Biochemist: What is the target, and where does the binder sit?

Structural biologist: It is a bacterial putative pre-16S rRNA nuclease. The site is mainly a helix and the neighbouring strand, which pairs with a strand of a 65-residue minibinder. None of these binders has been made or assayed; all structures and binding effects are predictions.

Biochemist: Here is the target sequence: MSYKRYLGLDVGTKRIGSAISDPLAITAQPLKVISRLPENKAIEEIKKICNEYNVETIIAGLPKNMDGTLGFQAEDVMTFVEKITAKIGIEVKLEDERLTSKAAERYLIEQNKKPSKNRGLIDITSAILILQQYLDKRSK

And the starting binder: DDRDRYRAIRRRDDDGNYVYRVIRERDGRQWEAFRAVPDDDGNAVAFWIDEDGEISLRRVPLRDD

Predicted starting complex, target first:
Amino acid sequence: MSYKRYLGLDVGTKRIGSAISDPLAITAQPLKVISRLPENKAIEEIKKICNEYNVETIIAGLPKNMDGTLGFQAEDVMTFVEKITAKIGIEVKLEDERLTSKAAERYLIEQNKKPSKNRGLIDITSAILILQQYLDKRSK
Amino acid sequence: DDRDRYRAIRRRDDDGNYVYRVIRERDGRQWEAFRAVPDDDGNAVAFWIDEDGEISLRRVPLRDD
Repeated sequence: MSYKRYLGLDVGTKRIGSAISDPLAITAQPLKVISRLPENKAIEEIKKICNEYNVETIIAGLPKNMDGTLGFQAEDVMTFVEKITAKIGIEVKLEDERLTSKAAERYLIEQNKKPSKNRGLIDITSAILILQQYLDKRSK
Repeated sequence: DDRDRYRAIRRRDDDGNYVYRVIRERDGRQWEAFRAVPDDDGNAVAFWIDEDGEISLRRVPLRDD
């Protein structure tokens, strides 16, 4: 019996942070940073991860404006995950990330790490927080 | 697996714009998709707000209504 996993993604214009659930889907764990471009290579890398971990669902952050409206960043993410869904066929759920990105930056500052010098770590931390938010709601 | 299966139907409204509905196979419940992208293989990627208030995406079979 293979365990079903959840893949968290923080989709940026240059980099994609990724996180994977543990086999029991309780905690989010770091994976890697994926280059956003070229996009076909990014999607192939995500496909490899999904196959490797037997991913059931992809959880991607949706960067809404603070008033809750969808802007250019949200449109960029929706267009990208549409292509993932089309090519890989795995269900995608979009998770509100308005607070998780700030939490990731604050976490690095508290560890005396400058966010501008730790961009990849911010991306991975954001993906962890996005995925963990989903896992916590799911287990409630 | 045993996840729910979905399909989409597409019709034109009075203004000639496509309207997409997502139908869950097990009980026939329907949602209006706020975004859908048909492909050449008889499917679409549909976005809808599910019963929990979250945005879900699936690649689903598409038919004209």

Should V45I go into the affinity-maturation round?

Structural biologist: No, it is predicted to undermine binding. The binder's Val45 rests against Glu82, Thr85 and Ala86 on the target helix, and with isoleucine no reliable binding mode emerges. There may be too little room for the extra carbon. The starting design remains the incumbent, our best so far.

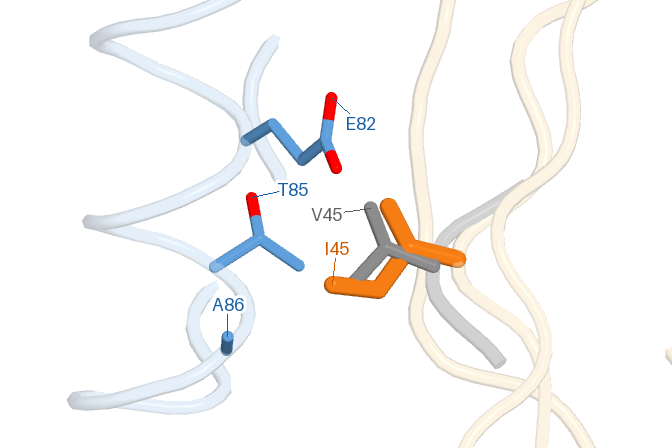
V45I beside target Glu82, Thr85 and Ala86, with the old side chain gray, the new one orange and target residues blue. Each close-up shows one of several predicted models, with close polar atoms joined by dashes; only those that persist from model to model count as bonds in the text.

Biochemist: If the binder carried L57V, would its binding get stronger?

Structural biologist: Yes, far stronger in the prediction. Valine keeps leucine's backbone hydrogen bond to target Val92 and its packing against Val81, Val92 and Leu94, and adds Thr85. The binder's Phe47 also gains contact with target Val81 and Leu94. A compact, strand-favoring side chain probably lets the surfaces fit more closely. This becomes the incumbent.

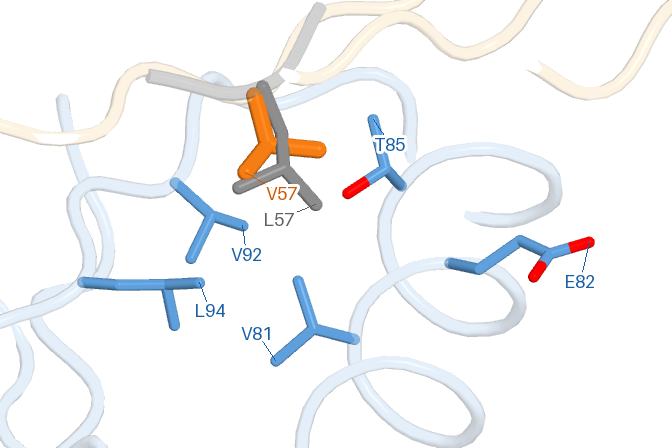
L57V among target Val81, Thr85, Val92 and Leu94.

Biochemist: Tell me if V45M/F47L compromises binding.

Structural biologist: Yes, predicted binding is severely compromised, with no convincing complex. In the incumbent, Val45 lies against the target helix, while Phe47 spans target Met78, Val81, Glu82 and Leu94. Methionine may crowd the helix and leucine may leave a gap, but their effects cannot be separated.

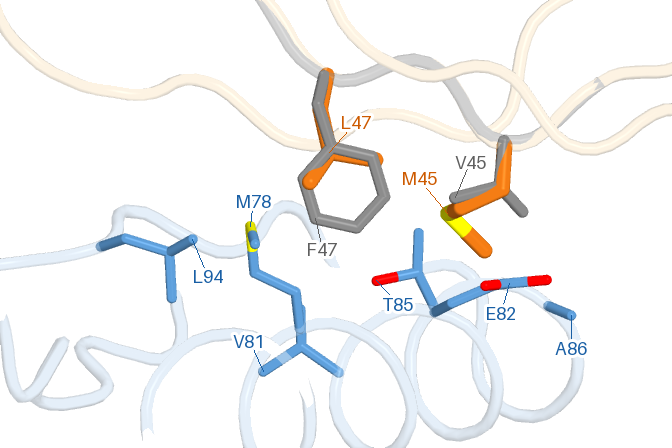
V45M/F47L overlaid on the earlier pose, near target Met78, Val81, Glu82 and Ala86.

Biochemist: Does V37E/S56V belong in the maturation round?

Structural biologist: No, it is expected to undermine binding badly, and the binder's placement becomes uncertain. Its Val37 touches target Glu82, so glutamate there could bring like charges together. Valine at binder position 56 also lacks the hydroxyl that hydrogen-bonds to target Lys93. Either change could be responsible.

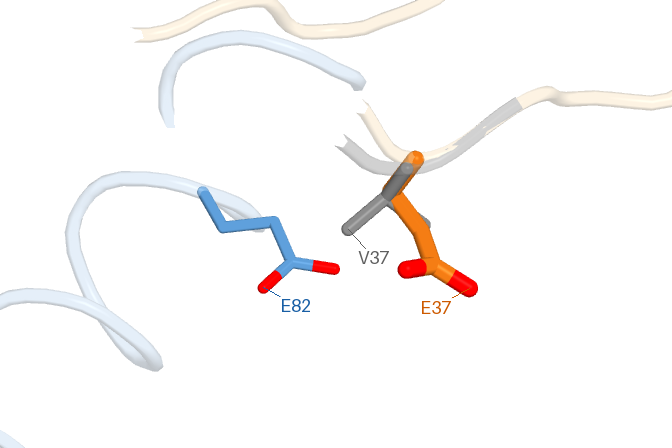
V37E overlaid on the earlier pose, beside target Glu82.

Biochemist: Would E54R make binding stronger?

Structural biologist: No, modelled binding stays about the same. The binder's Glu54 forms a salt bridge with target Lys137 but sits near Glu95. Arginine reverses that arrangement, pairing with Glu95 while approaching the positive Lys137. It also meets target Tyr134, while binder Phe47 loses target Leu94. The trades apparently cancel, and the incumbent stays.

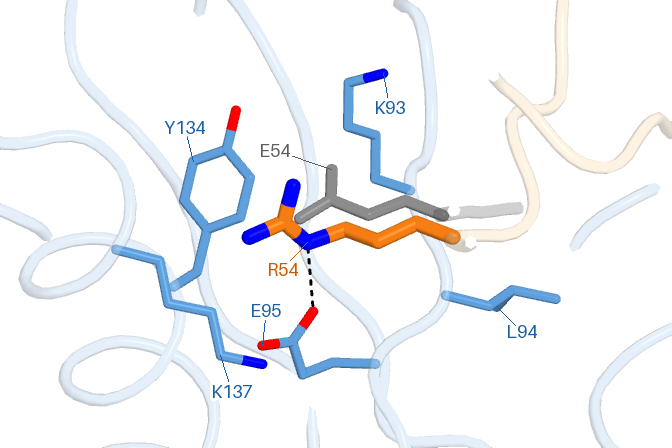
E54R near target Glu95, Tyr134 and Lys137.

Biochemist: Tell me whether D1I/D2S/D39L hurts binding.

Structural biologist: It doesn't; it is predicted to strengthen it. Binder Asp39 has no lasting contact, whereas leucine reaches Ala86 on the target helix. Binder Asp1 only grazes target Lys4, and neither new terminal residue holds a contact in this variant. The added nonpolar packing is a plausible cause, though it is not isolated. All three changes carry forward.

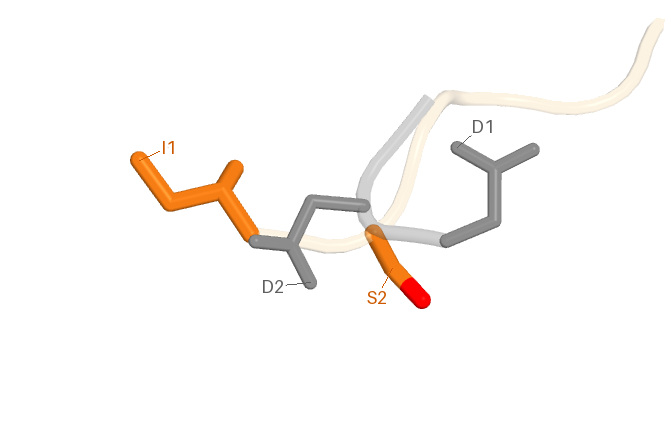
D1I/D2S, with the old binder overlaid on the new pose and no target residue close enough to draw.

Biochemist: Should S56Y go into the round?

Structural biologist: No, computed binding weakens. Tyrosine lies against target Glu91 and Lys93, and binder Arg3 also meets Glu91. However, Lys93 loses its hydrogen bond from binder Ser56 and its salt bridge with binder Asp50. The new packing seems a poor exchange for those polar partners.

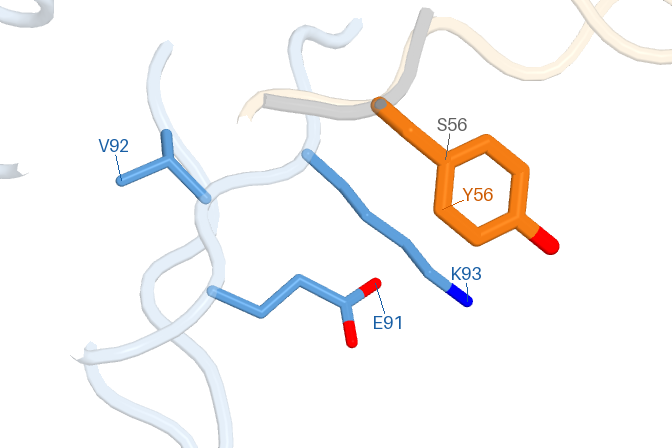
S56Y beside target Glu91, Val92 and Lys93.

Biochemist: With I1S/V37A, would the binder hold more tightly?

Structural biologist: Yes, it is predicted to, and this becomes the incumbent. Binder position 1 has no persistent contact either way, and Ala37 touches target Glu82 as valine does. A smaller side chain might sit more comfortably against the helix, but the contacts don't explain the gain or assign it to either change.

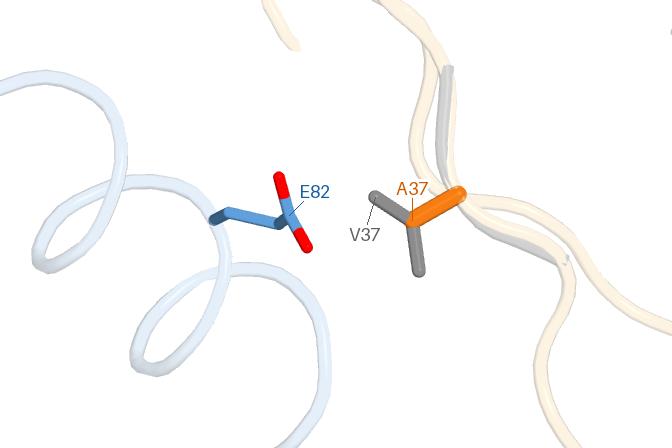
V37A beside target Glu82.

Biochemist: Does R35I/I55F compromise binding?

Structural biologist: Yes, heavily, according to the prediction, which finds no dependable arrangement. The binder's Arg35 forms salt bridges with target Glu75 and Glu82, hydrogen-bonds to Thr79 and leans on Met78. Isoleucine cannot supply those polar interactions. Binder Ile55 pairs backbones with target Leu94 and packs against it, a fit that phenylalanine might also disturb.

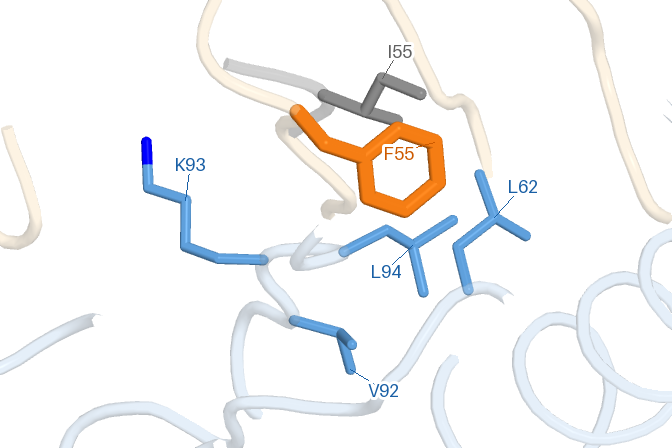
I55F overlaid on the earlier pose, near target Leu62 and Leu94.

Biochemist: Is E54W one for the maturation round?

Structural biologist: It's optional; predicted binding is essentially unaffected. In this incumbent, Glu54 pairs with target Lys93 and Lys137, still close to Glu95. Tryptophan instead lies against those residues and Tyr134, while binder Arg3 gains a salt bridge to target Glu56. Packing appears to compensate for the lost charge pairing. The incumbent keeps Glu54.

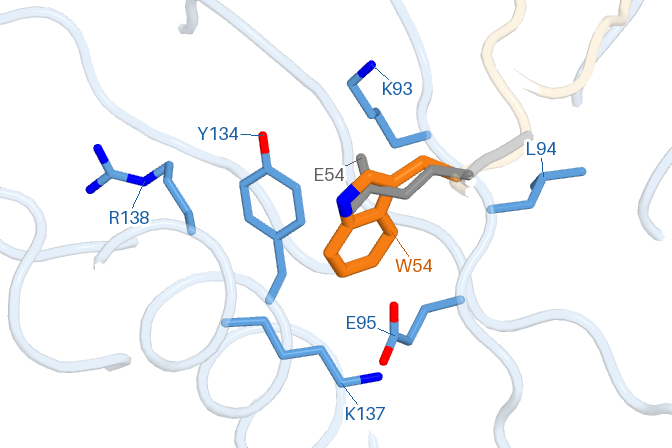
E54W among target Lys93, Glu95, Tyr134 and Lys137.

Biochemist: If the binder carried E54D/V57L, would binding improve?

Structural biologist: No, it is expected to weaken instead. The shorter aspartate keeps the salt bridge to target Lys137 but loses Lys93, and leucine gives up target Thr85. Binder Arg35, Ala37 and Phe47 also lose packing against target Met78, Glu82 and Val81, respectively, suggesting a looser fit along the helix.

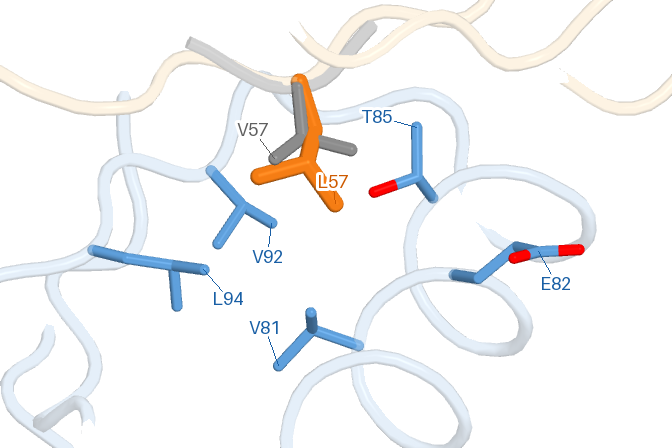
The V57L change of E54D/V57L, near target Val81, Thr85 and Val92.

Biochemist: Tell me if V57L alone compromises binding.

Structural biologist: Yes, modelled binding suffers even with Glu54 in place. The backbone bond to target Val92 survives, but contact with Thr85 goes, and binder Phe47 loses target Leu94. This supports the idea that leucine's extra length disturbs the packing around it.

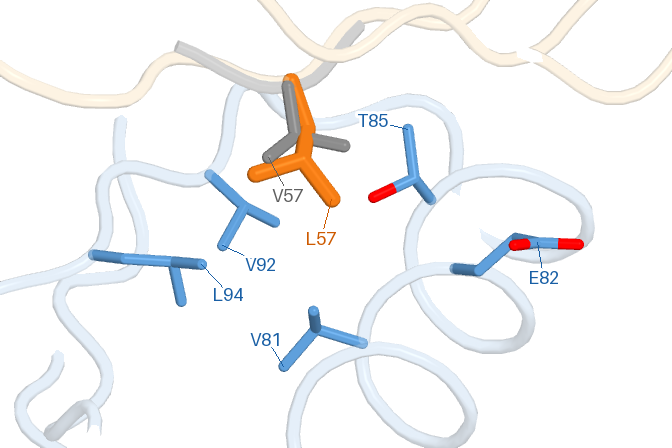
V57L among target Val81, Thr85, Val92 and Leu94.

Biochemist: Should V57M go into the round?

Structural biologist: No, predicted binding falls sharply, and the binder finds no well-defined position. Its Val57 nestles between the target's helix and strand. Methionine is also nonpolar, but it is longer and more flexible, so shape probably matters here as well as hydrophobicity.

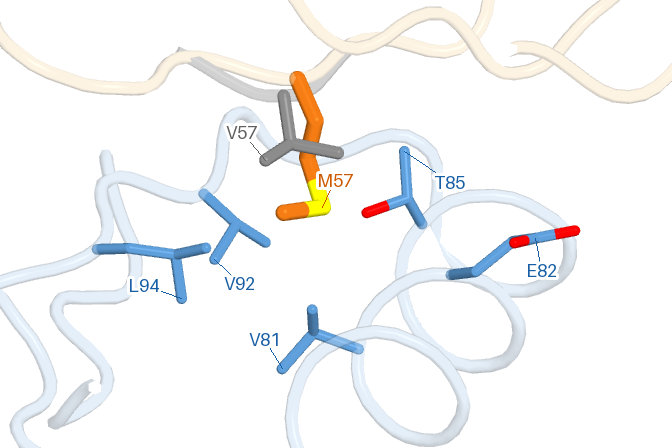
V57M near target Val81, Thr85, Val92 and Leu94.

Biochemist: Would R3D/I55L strengthen binding?

Structural biologist: No, it is computed to weaken it. Neither residue at binder position 3 has a stable target contact, and Leu55 retains isoleucine's backbone bond and packing with target Leu94. The contacts leave the loss unexplained, though leucine's lower strand preference or the charge reversal could contribute.

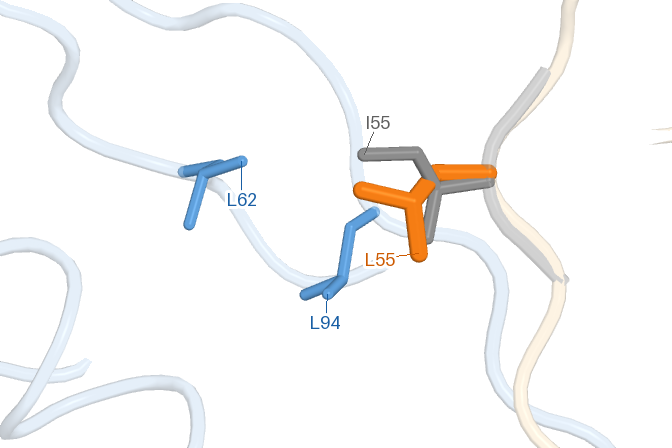
I55L beside target Leu62 and Leu94.

Biochemist: Tell me whether R35K/F47I/V57S damages binding.

Structural biologist: Yes, the predicted damage is large, and no credible complex remains. On the binder, lysine keeps Arg35's charge but lacks its broad hydrogen-bonding group, isoleucine removes Phe47's ring, and serine puts a hydroxyl where Val57 meets target Val81, Val92 and Leu94. Any of these could contribute.

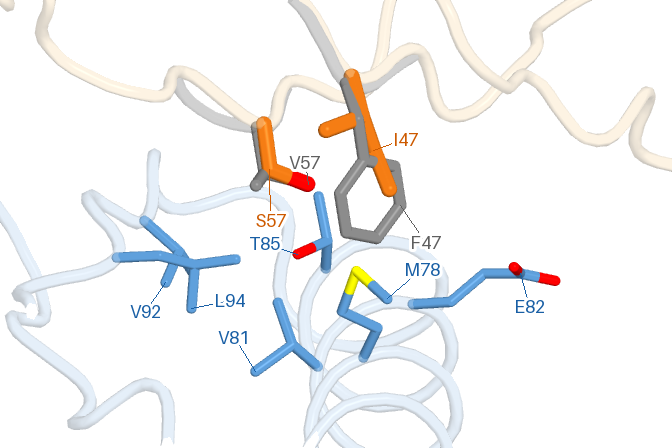
F47I/V57S overlaid on the earlier pose, near target Met78, Val81, Val92 and Leu94.

Biochemist: Does R35H/F47V/S56Y merit a place in the round?

Structural biologist: No, it is expected to undermine binding severely, leaving the docking unresolved. Histidine is shorter than arginine and mostly neutral, so it probably serves target Glu75 and Glu82 poorly. Valine would cover less of the nonpolar patch than binder Phe47, and S56Y is unfavorable by itself in an earlier variant.

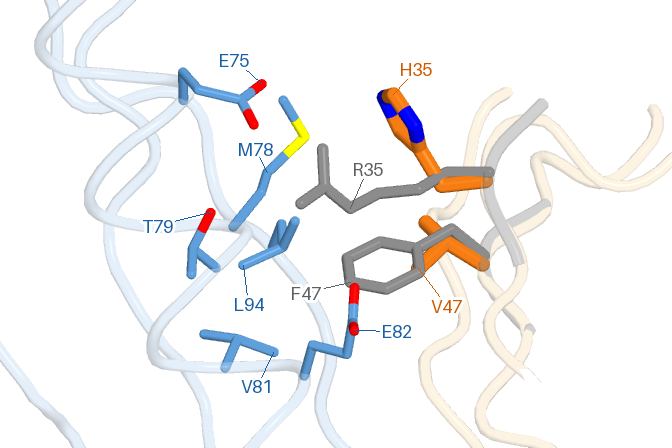
R35H/F47V overlaid on the earlier pose, near target Glu75, Met78, Val81 and Glu82.

Biochemist: If the binder carried only R35N, would binding get stronger?

Structural biologist: No, the prediction is weaker binding. Asparagine still touches target Met78 but loses the salt bridges to Glu75 and Glu82 and the hydrogen bond to Thr79. As a lone change, it suggests that arginine's charge and reach matter on this acidic stretch of helix.

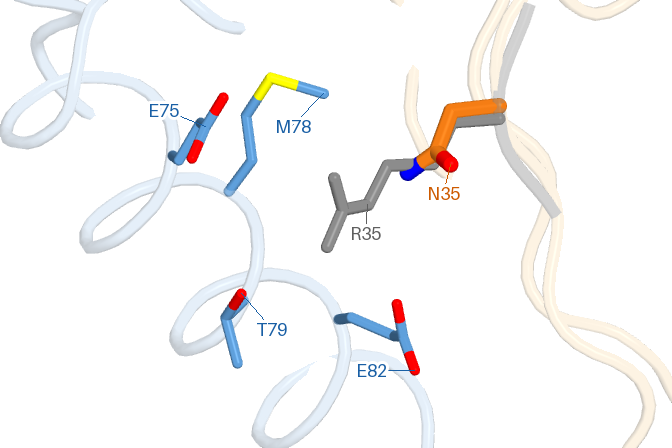
R35N beside target Glu75, Met78, Thr79 and Glu82.

Biochemist: Does S2D/I55Y/V57L compromise binding?

Structural biologist: Yes, modelled binding drops steeply. In this incumbent, Ser2 hydrogen-bonds to target Glu56, a contact aspartate loses. Tyrosine reaches target Leu62, while leucine exchanges target Leu94 for Glu82. The strand pairing holds, but binder Arg35 loses target Thr79, and binder Ala37 and Val45 come away from Glu82. The bulkier strand residues may shift the binder against the helix.

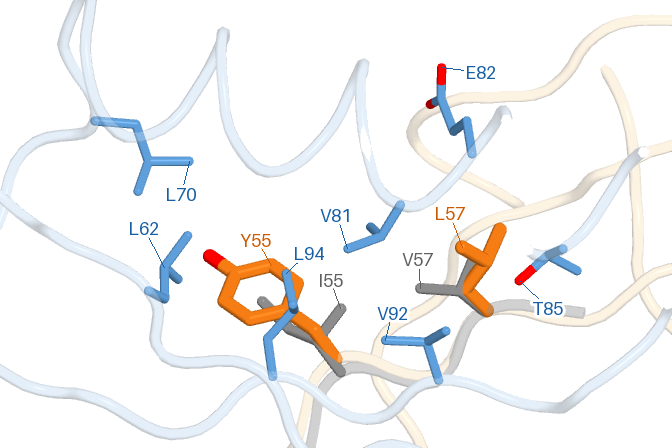
I55Y/V57L among target Leu62, Val81, Glu82 and Leu94.

Biochemist: Should V45W/E54Y go into the maturation round?

Structural biologist: No, it is predicted to weaken binding greatly. Tryptophan keeps target Glu82 but loses Thr85 and Ala86, and binder Ala37 loses Glu82. Tyrosine trades salt bridges for packing against target Tyr134 and Lys137. Since binder position 54 tolerates arginine and tryptophan, bulk at 45 is the likelier cause, though this variant doesn't isolate it.

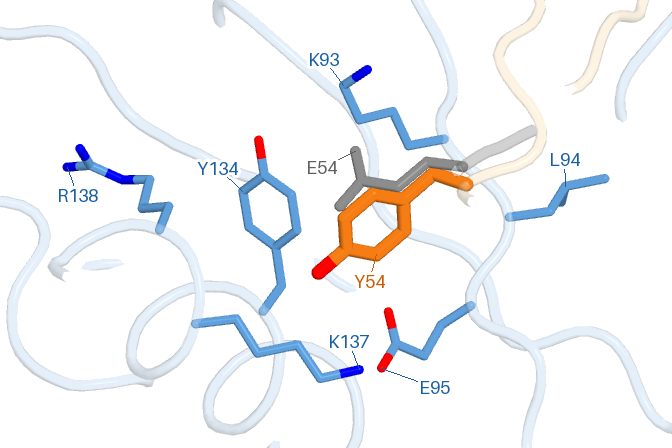
E54Y near target Lys93, Glu95, Tyr134 and Lys137.

Biochemist: Which design comes out best overall?

Structural biologist: The incumbent that combines L57V, D1I/D2S/D39L and I1S/V37A, amounting to D1S/D2S/V37A/D39L/L57V. It is predicted to bind far better than the start, with a confidently modelled interface.

Its sequence is: SSRDRYRAIRRRDDDGNYVYRVIRERDGRQWEAFRAAPLDDGNAVAFWIDEDGEISVRRVPLRDD

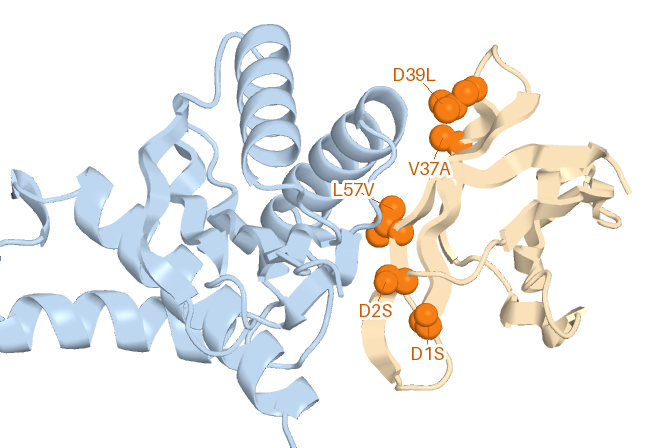
The whole final complex, with the target pale blue, the binder pale orange and side chains that differ from the start as orange spheres.

Biochemist: So what does this target want from a binder?

Structural biologist: The predictions favor a binder strand that pairs with target Val92 and Leu94, using the beta-branched Val57 and Ile55. Against the helix, they favor compact Val45 and aromatic Phe47, with small Ala37 and nonpolar Leu39 alongside. The evidence for positions 37, 39, 47 and 55 comes only from combined changes.

Around that core, they favor binder Arg35 for target Glu75, Thr79 and Glu82, and binder Ser56 and Asp50 for target Lys93. Binder Arg58 pairs with target Glu91, and binder Arg59 hydrogen-bonds to the backbone of target Ala86, though no variant probes them. Position 54 faces mixed charges and accepts quite different side chains.

They disfavor residues larger than valine at binder positions 45 and 57, tyrosine at 56, and losing the long, positive side chain at 35. A close fit with its polar partners intact is expected to serve this site better than added bulk.